# A minibinder for a bacterial plasmid stabilization protein

The target is a bacterial plasmid stabilization protein, or possibly one domain of it. The binding site combines a helix–loop–helix segment, an arginine-bearing loop, and a strand end rich in histidine and lysine.

Target sequence: MRVVYHPDAEAELTEAALYYDQRVPGLGDSFLRAFESALAEIEKQPQWWPIVEGDLRYRSLRRFPYAVYYRIVDDELRILVVKHHKRHPDYWRYRLRDER

Starting binder, a helical protein of 93 residues: DKEKRELFKEIVKRIDELAEEGLNPELHPLYYILMGALFLKAQNPGSEKYDKKIEEIKKEMREELIKDLGLSDKEVDDFFEVAEKEVEEELKQ

Structure prediction before any mutation:
Amino acid sequence: MRVVYHPDAEAELTEAALYYDQRVPGLGDSFLRAFESALAEIEKQPQWWPIVEGDLRYRSLRRFPYAVYYRIVDDELRILVVKHHKRHPDYWRYRLRDER
Amino acid sequence: DKEKRELFKEIVKRIDELAEEGLNPELHPLYYILMGALFLKAQNPGSEKYDKKIEEIKKEMREELIKDLGLSDKEVDDFFEVAEKEVEEELKQ
């Protein structure tokens, strides 16, 4: 299954990794590995994880206060949001229109 | 130690509640940064690479835990002791 990122989700991933690495060298890599582990779980069972709304689902990362929001469209796994737990629950909604 | 683990759980819950209320925005991220640093240290046994950073984070957290949660120095020591044990147990999985 091909993995496709919304540009702002890719930016969130990069920003989080940089933030953690600036706090502790190596922690950015730990964050990226936690993201990769969550992505691997999603790829194994894409329809197993909880629904946020419609066809949008999410999977939390281990050890970090983030979740991956995704949907499946035409055999593509589309990463829509890499969301910090404490960020407003609706800030990403404009991205639903970007994807069509 | 059962009592220390219950206190740890209550402190983590309170840290989350403070973040949700906007009352101490720094403590929640410090907790996750501490746990991440402890995990990195546990993955590199014998290394001193992370020790200074861990002590800096602990010092900052101690100030906030005492100030905003009213913990004693002993309760903060117990919190860090359990945090290290939790990380070691997670690594074994």
């Amino acid at each position: 299954m091909r993995v496709v990122y919304h540009p702002d989700a890719e930016a969130e991933l990069t920003e989080a990794a940089l933030y953690y690495d600036q706090r502790v060298p190596g922690l950015g890599d730990s964050f990226l590995r936690a993201f990769e582990s969550a992505l691997a779980e999603i790829e194994k069972q894409p329809q197993w994880w909880p629904i946020v709304e419609g066809d949008l689902r999410y999977r939390s990362l281990r050890r970090f206060p983030y979740a991956v929001y995704y949907r499946i469209v035409d055999d593509e796994l589309r990463i829509l949001v890499v969301k910090h737990h404490k960020r407003h629950p609706d800030y990403w909604r404009y991205r639903l229109r970007d994807e069509r | 130690d059962k009592e220390k683990r219950e206190l740890f759980k209550e402190i983590v819950k309170r840290i989350d509640e403070l973040a949700e209320e906007g009352l101490n925005p720094e403590l929640h991220p410090l907790y996750y940064i501490l746990m991440g640093a402890l995990f990195l240290k546990a993955q590199n046994p014998g290394s001193e690479k992370y020790d200074k950073k861990i002590e800096e984070i602990k010092k900052e957290m101690r100030e906030e835990l005492i100030k905003d949660l009213g913990l004693s120095d002993k309760e903060v020591d117990d919190f860090f002791e359990v945090a290290e044990k939790e990380v070691e147990e997670e690594l074994k999985q």

Every structure and binding outcome described here is computed rather than measured. Each mutant is built on, and compared with, the best design so far, called the parent sequence. Edits always refer to binder residues.

## The charged edges

H28N probably leaves the binder holding the target less tightly. In helix 2, H28 rests against the target's P65 and K86, whereas asparagine only grazes K86. The smaller amide seems unable to cover the surface that a ring does.

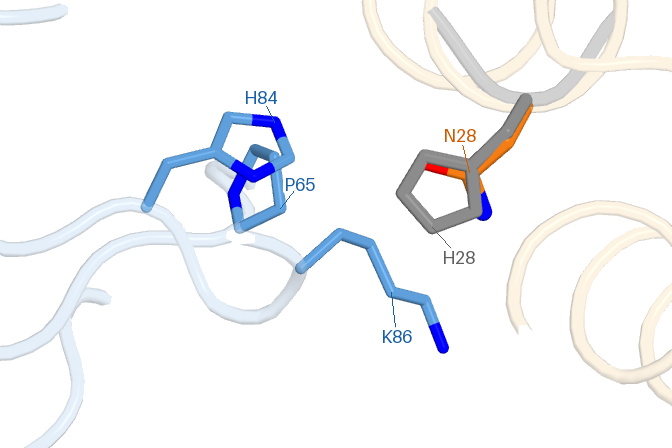
H28N near target P65, H84 and K86, with the old side chain gray, the new one orange and target residues blue. Dashes in these pictures mark polar contacts in a single prediction; only those that persist from model to model count as bonds in the text.

The E90V mutant is predicted to engage the target less strongly than the parent sequence. E90, in helix 4, forms salt bridges with target R62 and R63, while uncharged valine makes no lasting contact. New contacts from binder A19 to target K86 and binder E60 to target R23 apparently do not compensate.

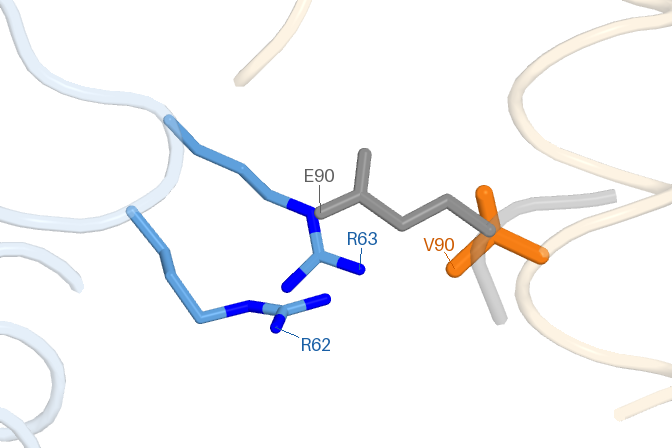
E90V near target R62 and R63.

## The central surface around V24

The A37L mutant loses much of its predicted affinity. A37, in helix 2, sits against target V24, and with leucine there the complex cannot be modelled with confidence. The likely reason is a fit too close for a larger side chain.

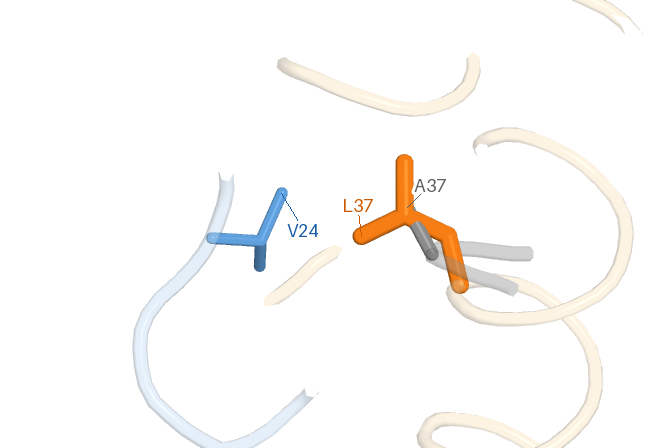
A37L near target V24.

With P29V, modelled binding deteriorates. Proline, in helix 2, only brushes target Y19, and valine settles against it. The contacts do not explain the decline, but they show that added hydrophobic contact need not help.

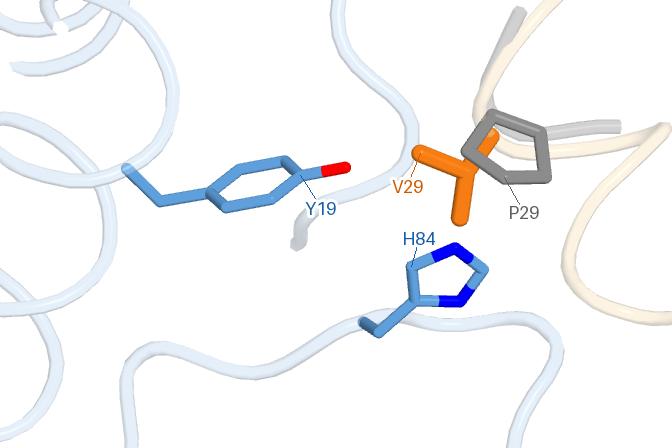
P29V near target Y19 and H84.

Predicted binding under G36L and A37L together is severely impaired. In the parent sequence, G36 skims target L27 beside the contact between A37 and target V24. The mutant has no reliable bound arrangement. Since A37L alone also causes a large drop, the effect of G36L remains unknown.

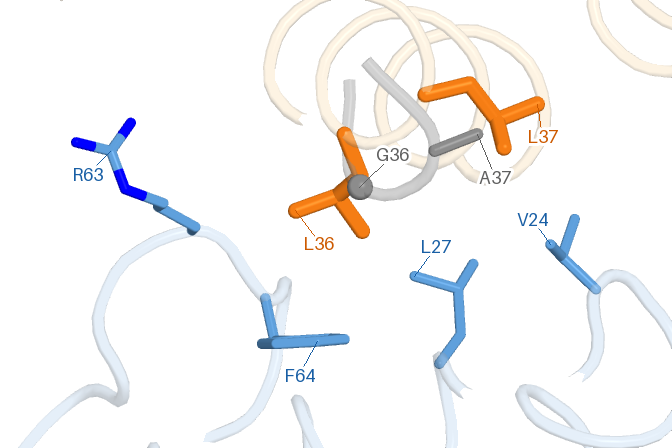
G36L and A37L near target V24, L27, R63 and F64.

I57L probably makes the binder hold the target more tightly. In helix 3, isoleucine lightly touches target V24, and leucine lightly touches both R23 and V24. So small a change in contact hardly explains the gain, although leucine generally suits a helix better and may fit this spot more easily. I57L joins the parent sequence.

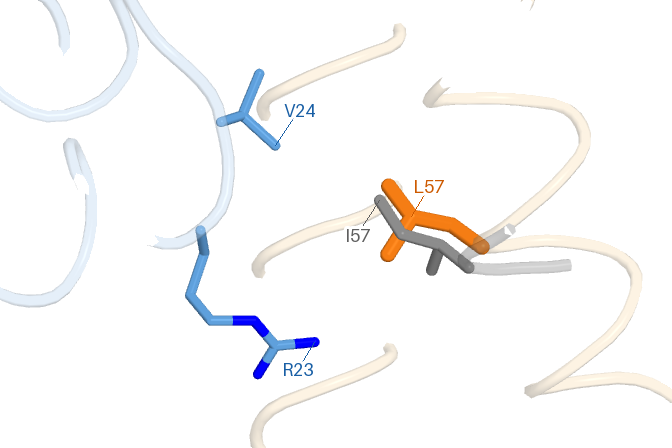
I57L near target R23 and V24.

The mutant with F39M and L40H is predicted to engage the target far less strongly than the parent sequence. In helix 2, F39 lies against target R63, and L40 covers target G26 and L27. After the edits, no bound structure is predicted with confidence. Losing a ring and placing polar histidine on a nonpolar patch could both contribute.

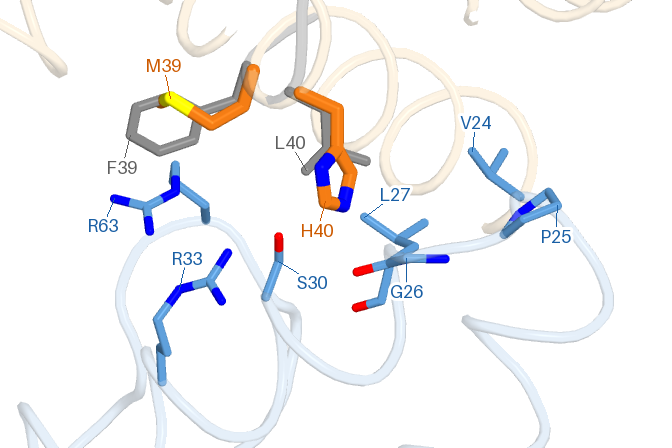
F39M and L40H near target V24, P25, G26, L27, S30 and R63.

## The R63 loop and the V24 patch

The mutant with Y32H and E60F loses predicted affinity. Y32, in helix 2, spans target R63, F64 and P65. Histidine keeps P65 and hydrogen-bonds to the R63 backbone but gives up the remaining packing. In helix 3, phenylalanine loses the faint contact of E60 with target R23, and binder A37 also leaves target V24. This mutant alone cannot divide the cost between its edits.

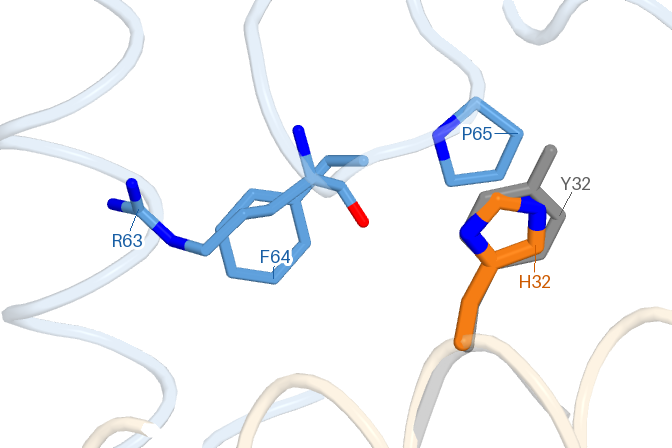
Y32H near target R63, F64 and P65.

With Y50F and E90R, modelled binding falls below that of the parent sequence. Phenylalanine in helix 3 still meets target V24, as tyrosine does. Arginine at 90 loses the salt bridge and packing with target R63, and binder Y32 slips off target F64. The charge reversal is a plausible cause, given the result of E90V, but a cost from Y50F cannot be excluded.

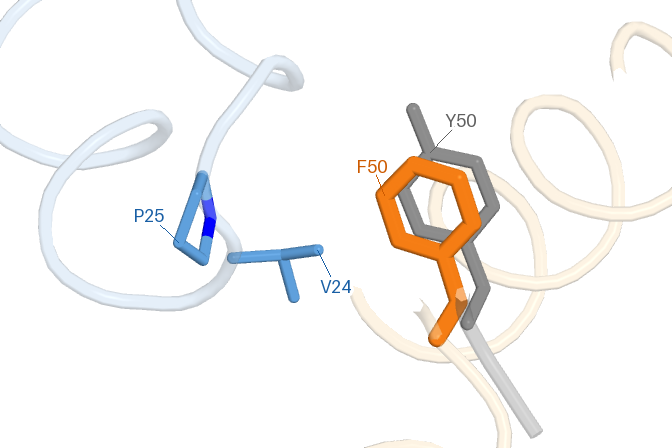
Y50F near target V24 and P25.

Predicted binding under F39I is impaired. Isoleucine still contacts target R63, and binder I33 even gains contact with target L27. A flat aromatic ring may suit arginine better than a branched aliphatic group does, though the contacts alone do not show why.

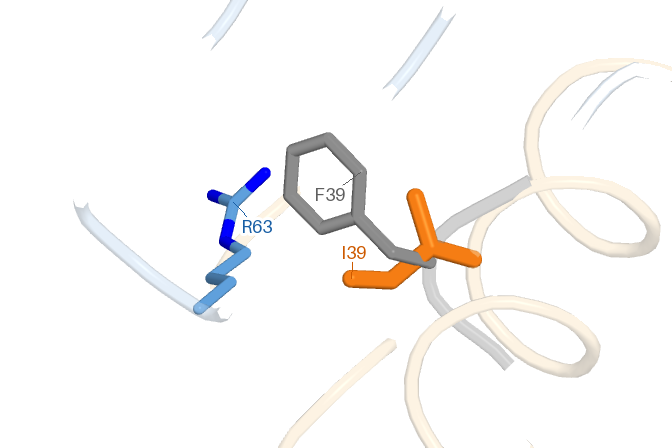
F39I near target R63.

A37M probably leaves the binder holding the target much less tightly. The close contact of alanine with target V24 again gives way to a complex that cannot be placed reliably. Flexible methionine fares as poorly as leucine, which suggests that size is the problem.

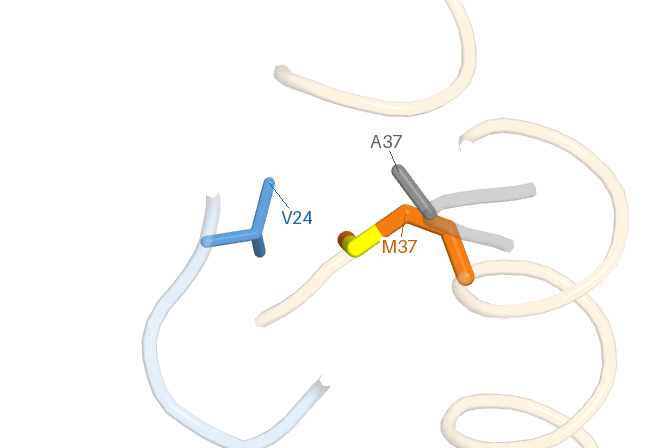
A37M near target V24.

## From K86 across to R62 and R23

The mutant with D16Q and E20W is predicted to engage the target far less strongly than the parent sequence. Both original acids, in helix 1, form salt bridges with target K86. Glutamine makes no stable contact, and tryptophan only grazes target H85. The lysine appears to need negative charge opposite it, although the two edits cannot be weighed separately.

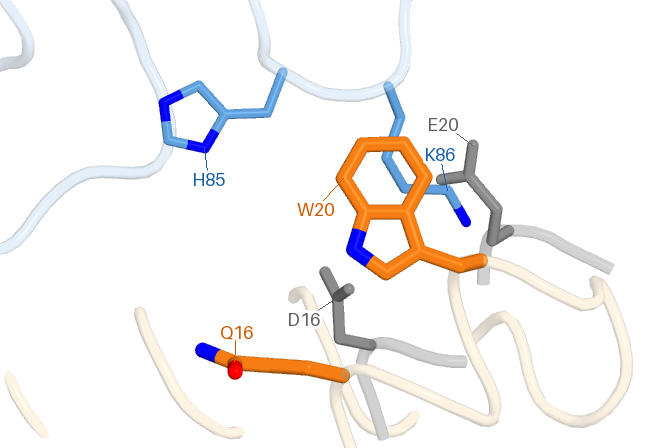
D16Q and E20W near target H85 and K86.

The Y32H mutant, this time with no other edit, loses predicted affinity. Histidine again keeps target P65 and bonds to the R63 backbone, while binder E20 gains packing against target K86. Neither new contact seems to replace the broad coverage of target R63, F64 and P65 by tyrosine.

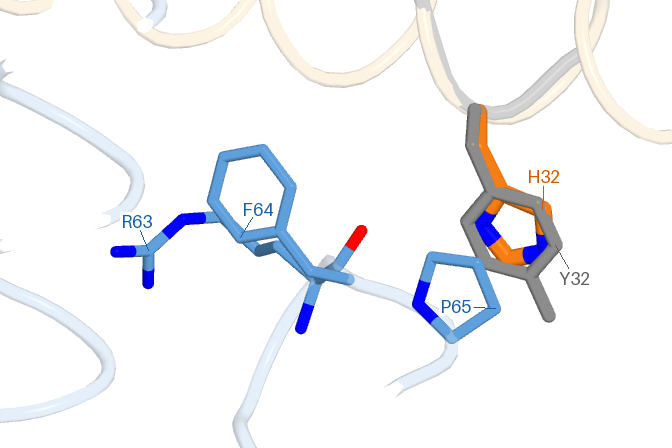
Y32H near target R63, F64 and P65.

With H28V and L30D, modelled binding deteriorates sharply. Valine loses the contacts of H28 with target P65 and K86, while aspartate, like L30 in helix 2, only brushes target R23. The changes spread: binder D16 and E20 lose their salt bridges to target K86, binder I33 leaves target Y19, and binder K53 comes near the like-charged target R23. Either edit may contribute to this wider shift.

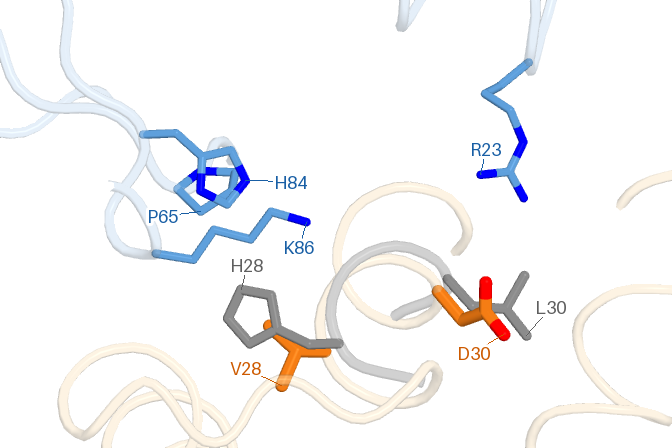
H28V and L30D near target R23, P65, H84 and K86.

Predicted binding under Q93M is essentially preserved. Glutamine and methionine both make only glancing contact with target R62 from the binder's C-terminus, so this position seems to contribute little. The parent sequence keeps Q93.

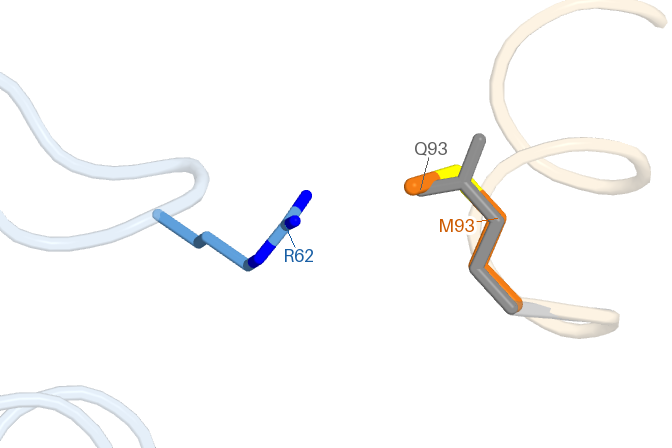
Q93M near target R62.

Together, F39D and Q93L probably leave the binder holding the target less tightly. Aspartate loses the contact of F39 with target R63 and forms no salt bridge in its place. Leucine loses the faint touch on target R62, and binder E90 stops packing against target R63. F39D is the likelier cause, since F39I also hurts and Q93M is neutral, but it is not tested alone.

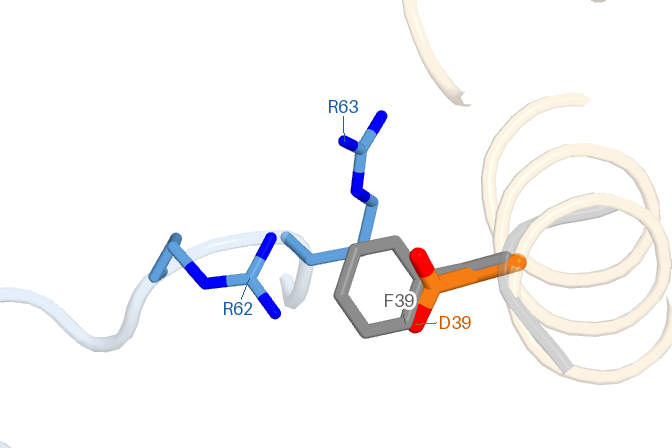
F39D near target R62 and R63.

The mutant with I33T and Y50V is predicted to engage the target less strongly than the parent sequence. I33, in helix 2, lies across target Y19, Y20 and R23, but the smaller, polar threonine keeps only R23. Valine at 50 still reaches target V24. Binder Y32 loses its packing on target R63 and binder L40 on target L27, while binder E60 gains a salt bridge to target R23. Reduced nonpolar coverage may explain the net loss.

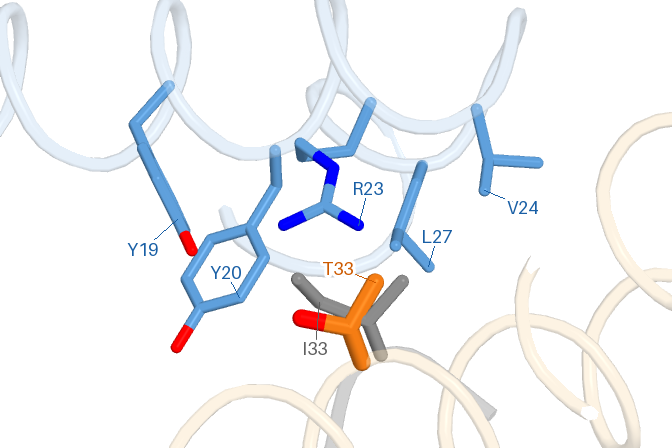
I33T near target Y19, Y20, R23, V24 and L27.

## Around H84

The mutant with E20D and P29D gains predicted affinity. The shorter acid at 20 keeps the salt bridge to target K86. At 29, aspartate exchanges the faint contact of proline with target Y19 for a hydrogen bond to target H84. A polar partner for the histidine may be what valine could not offer, though neither edit is isolated. Both join the parent sequence.

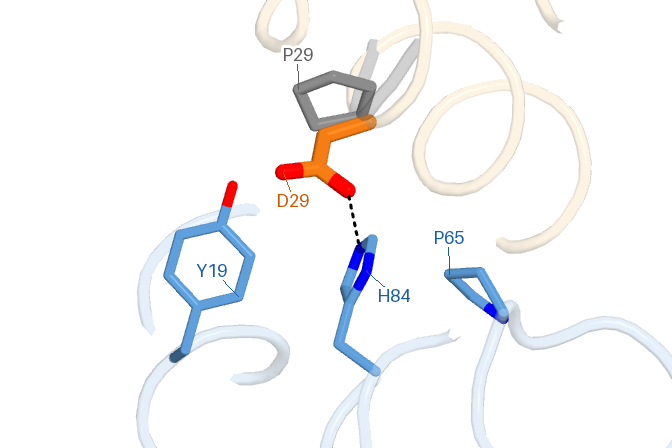
P29D near target Y19, P65 and H84.

With H28Y and I54V, modelled binding improves over the parent sequence. Tyrosine keeps the contacts of histidine with target P65 and K86, adds packing on H84 and hydrogen-bonds to H85. Position 54, in helix 3, has no persistent target contact before or after, and binder Y50 gains a hydrogen bond to the backbone of target P25. The larger ring is an appealing explanation, consistent with the losses seen with asparagine and valine at 28, but I54V may help indirectly. Both edits are kept.

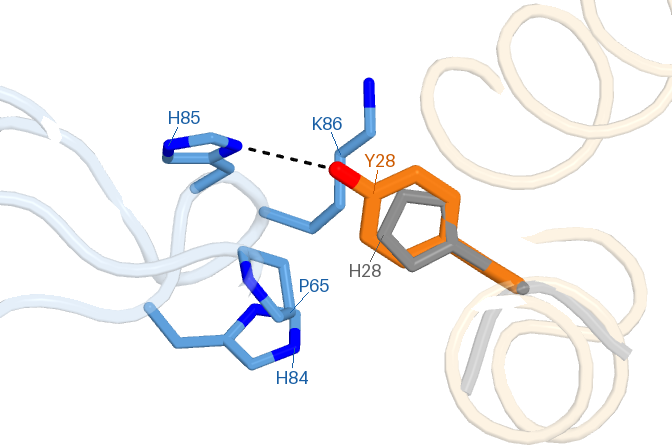
H28Y near target P65, H84, H85 and K86.

## The whole interface

The best design carries E20D, H28Y, P29D, I54V and I57L. It is predicted to bind far better than the starting binder, and its interface is modelled with confidence.

Final sequence: DKEKRELFKEIVKRIDELADEGLNPELYDLYYILMGALFLKAQNPGSEKYDKKVEELKKEMREELIKDLGLSDKEVDDFFEVAEKEVEEELKQ

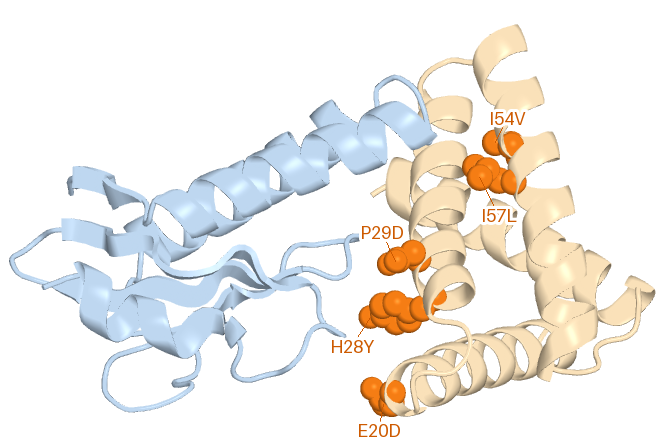
The final complex, with the target pale blue, the binder pale orange and side chains that differ from the start as orange spheres.

The predictions favor a closely fitted nonpolar center carried by helix 2. Binder I33 covers target Y19, Y20 and R23, binder L40 covers target G26 and L27, and a small alanine at 37 faces target V24. From helix 3, Y50 adds contact with target V24 and P25, and leucine is preferred to isoleucine at 57. Aromatic side chains suit the target's loops: Y32 across R63, F64 and P65, F39 against R63, and Y28 among P65, H84, H85 and K86.

At the edges, the predictions favor acids: binder D16 and D20 opposite target K86, D29 opposite target H84, and E90 opposite target R62 and R63. They disfavor bulk at 37, smaller side chains at 28, 32 or 39, and loss of the acid at 90. With less certainty, because these edits come in pairs, they also disfavor polar residues at 33 or 40 and removal of the acids facing target K86.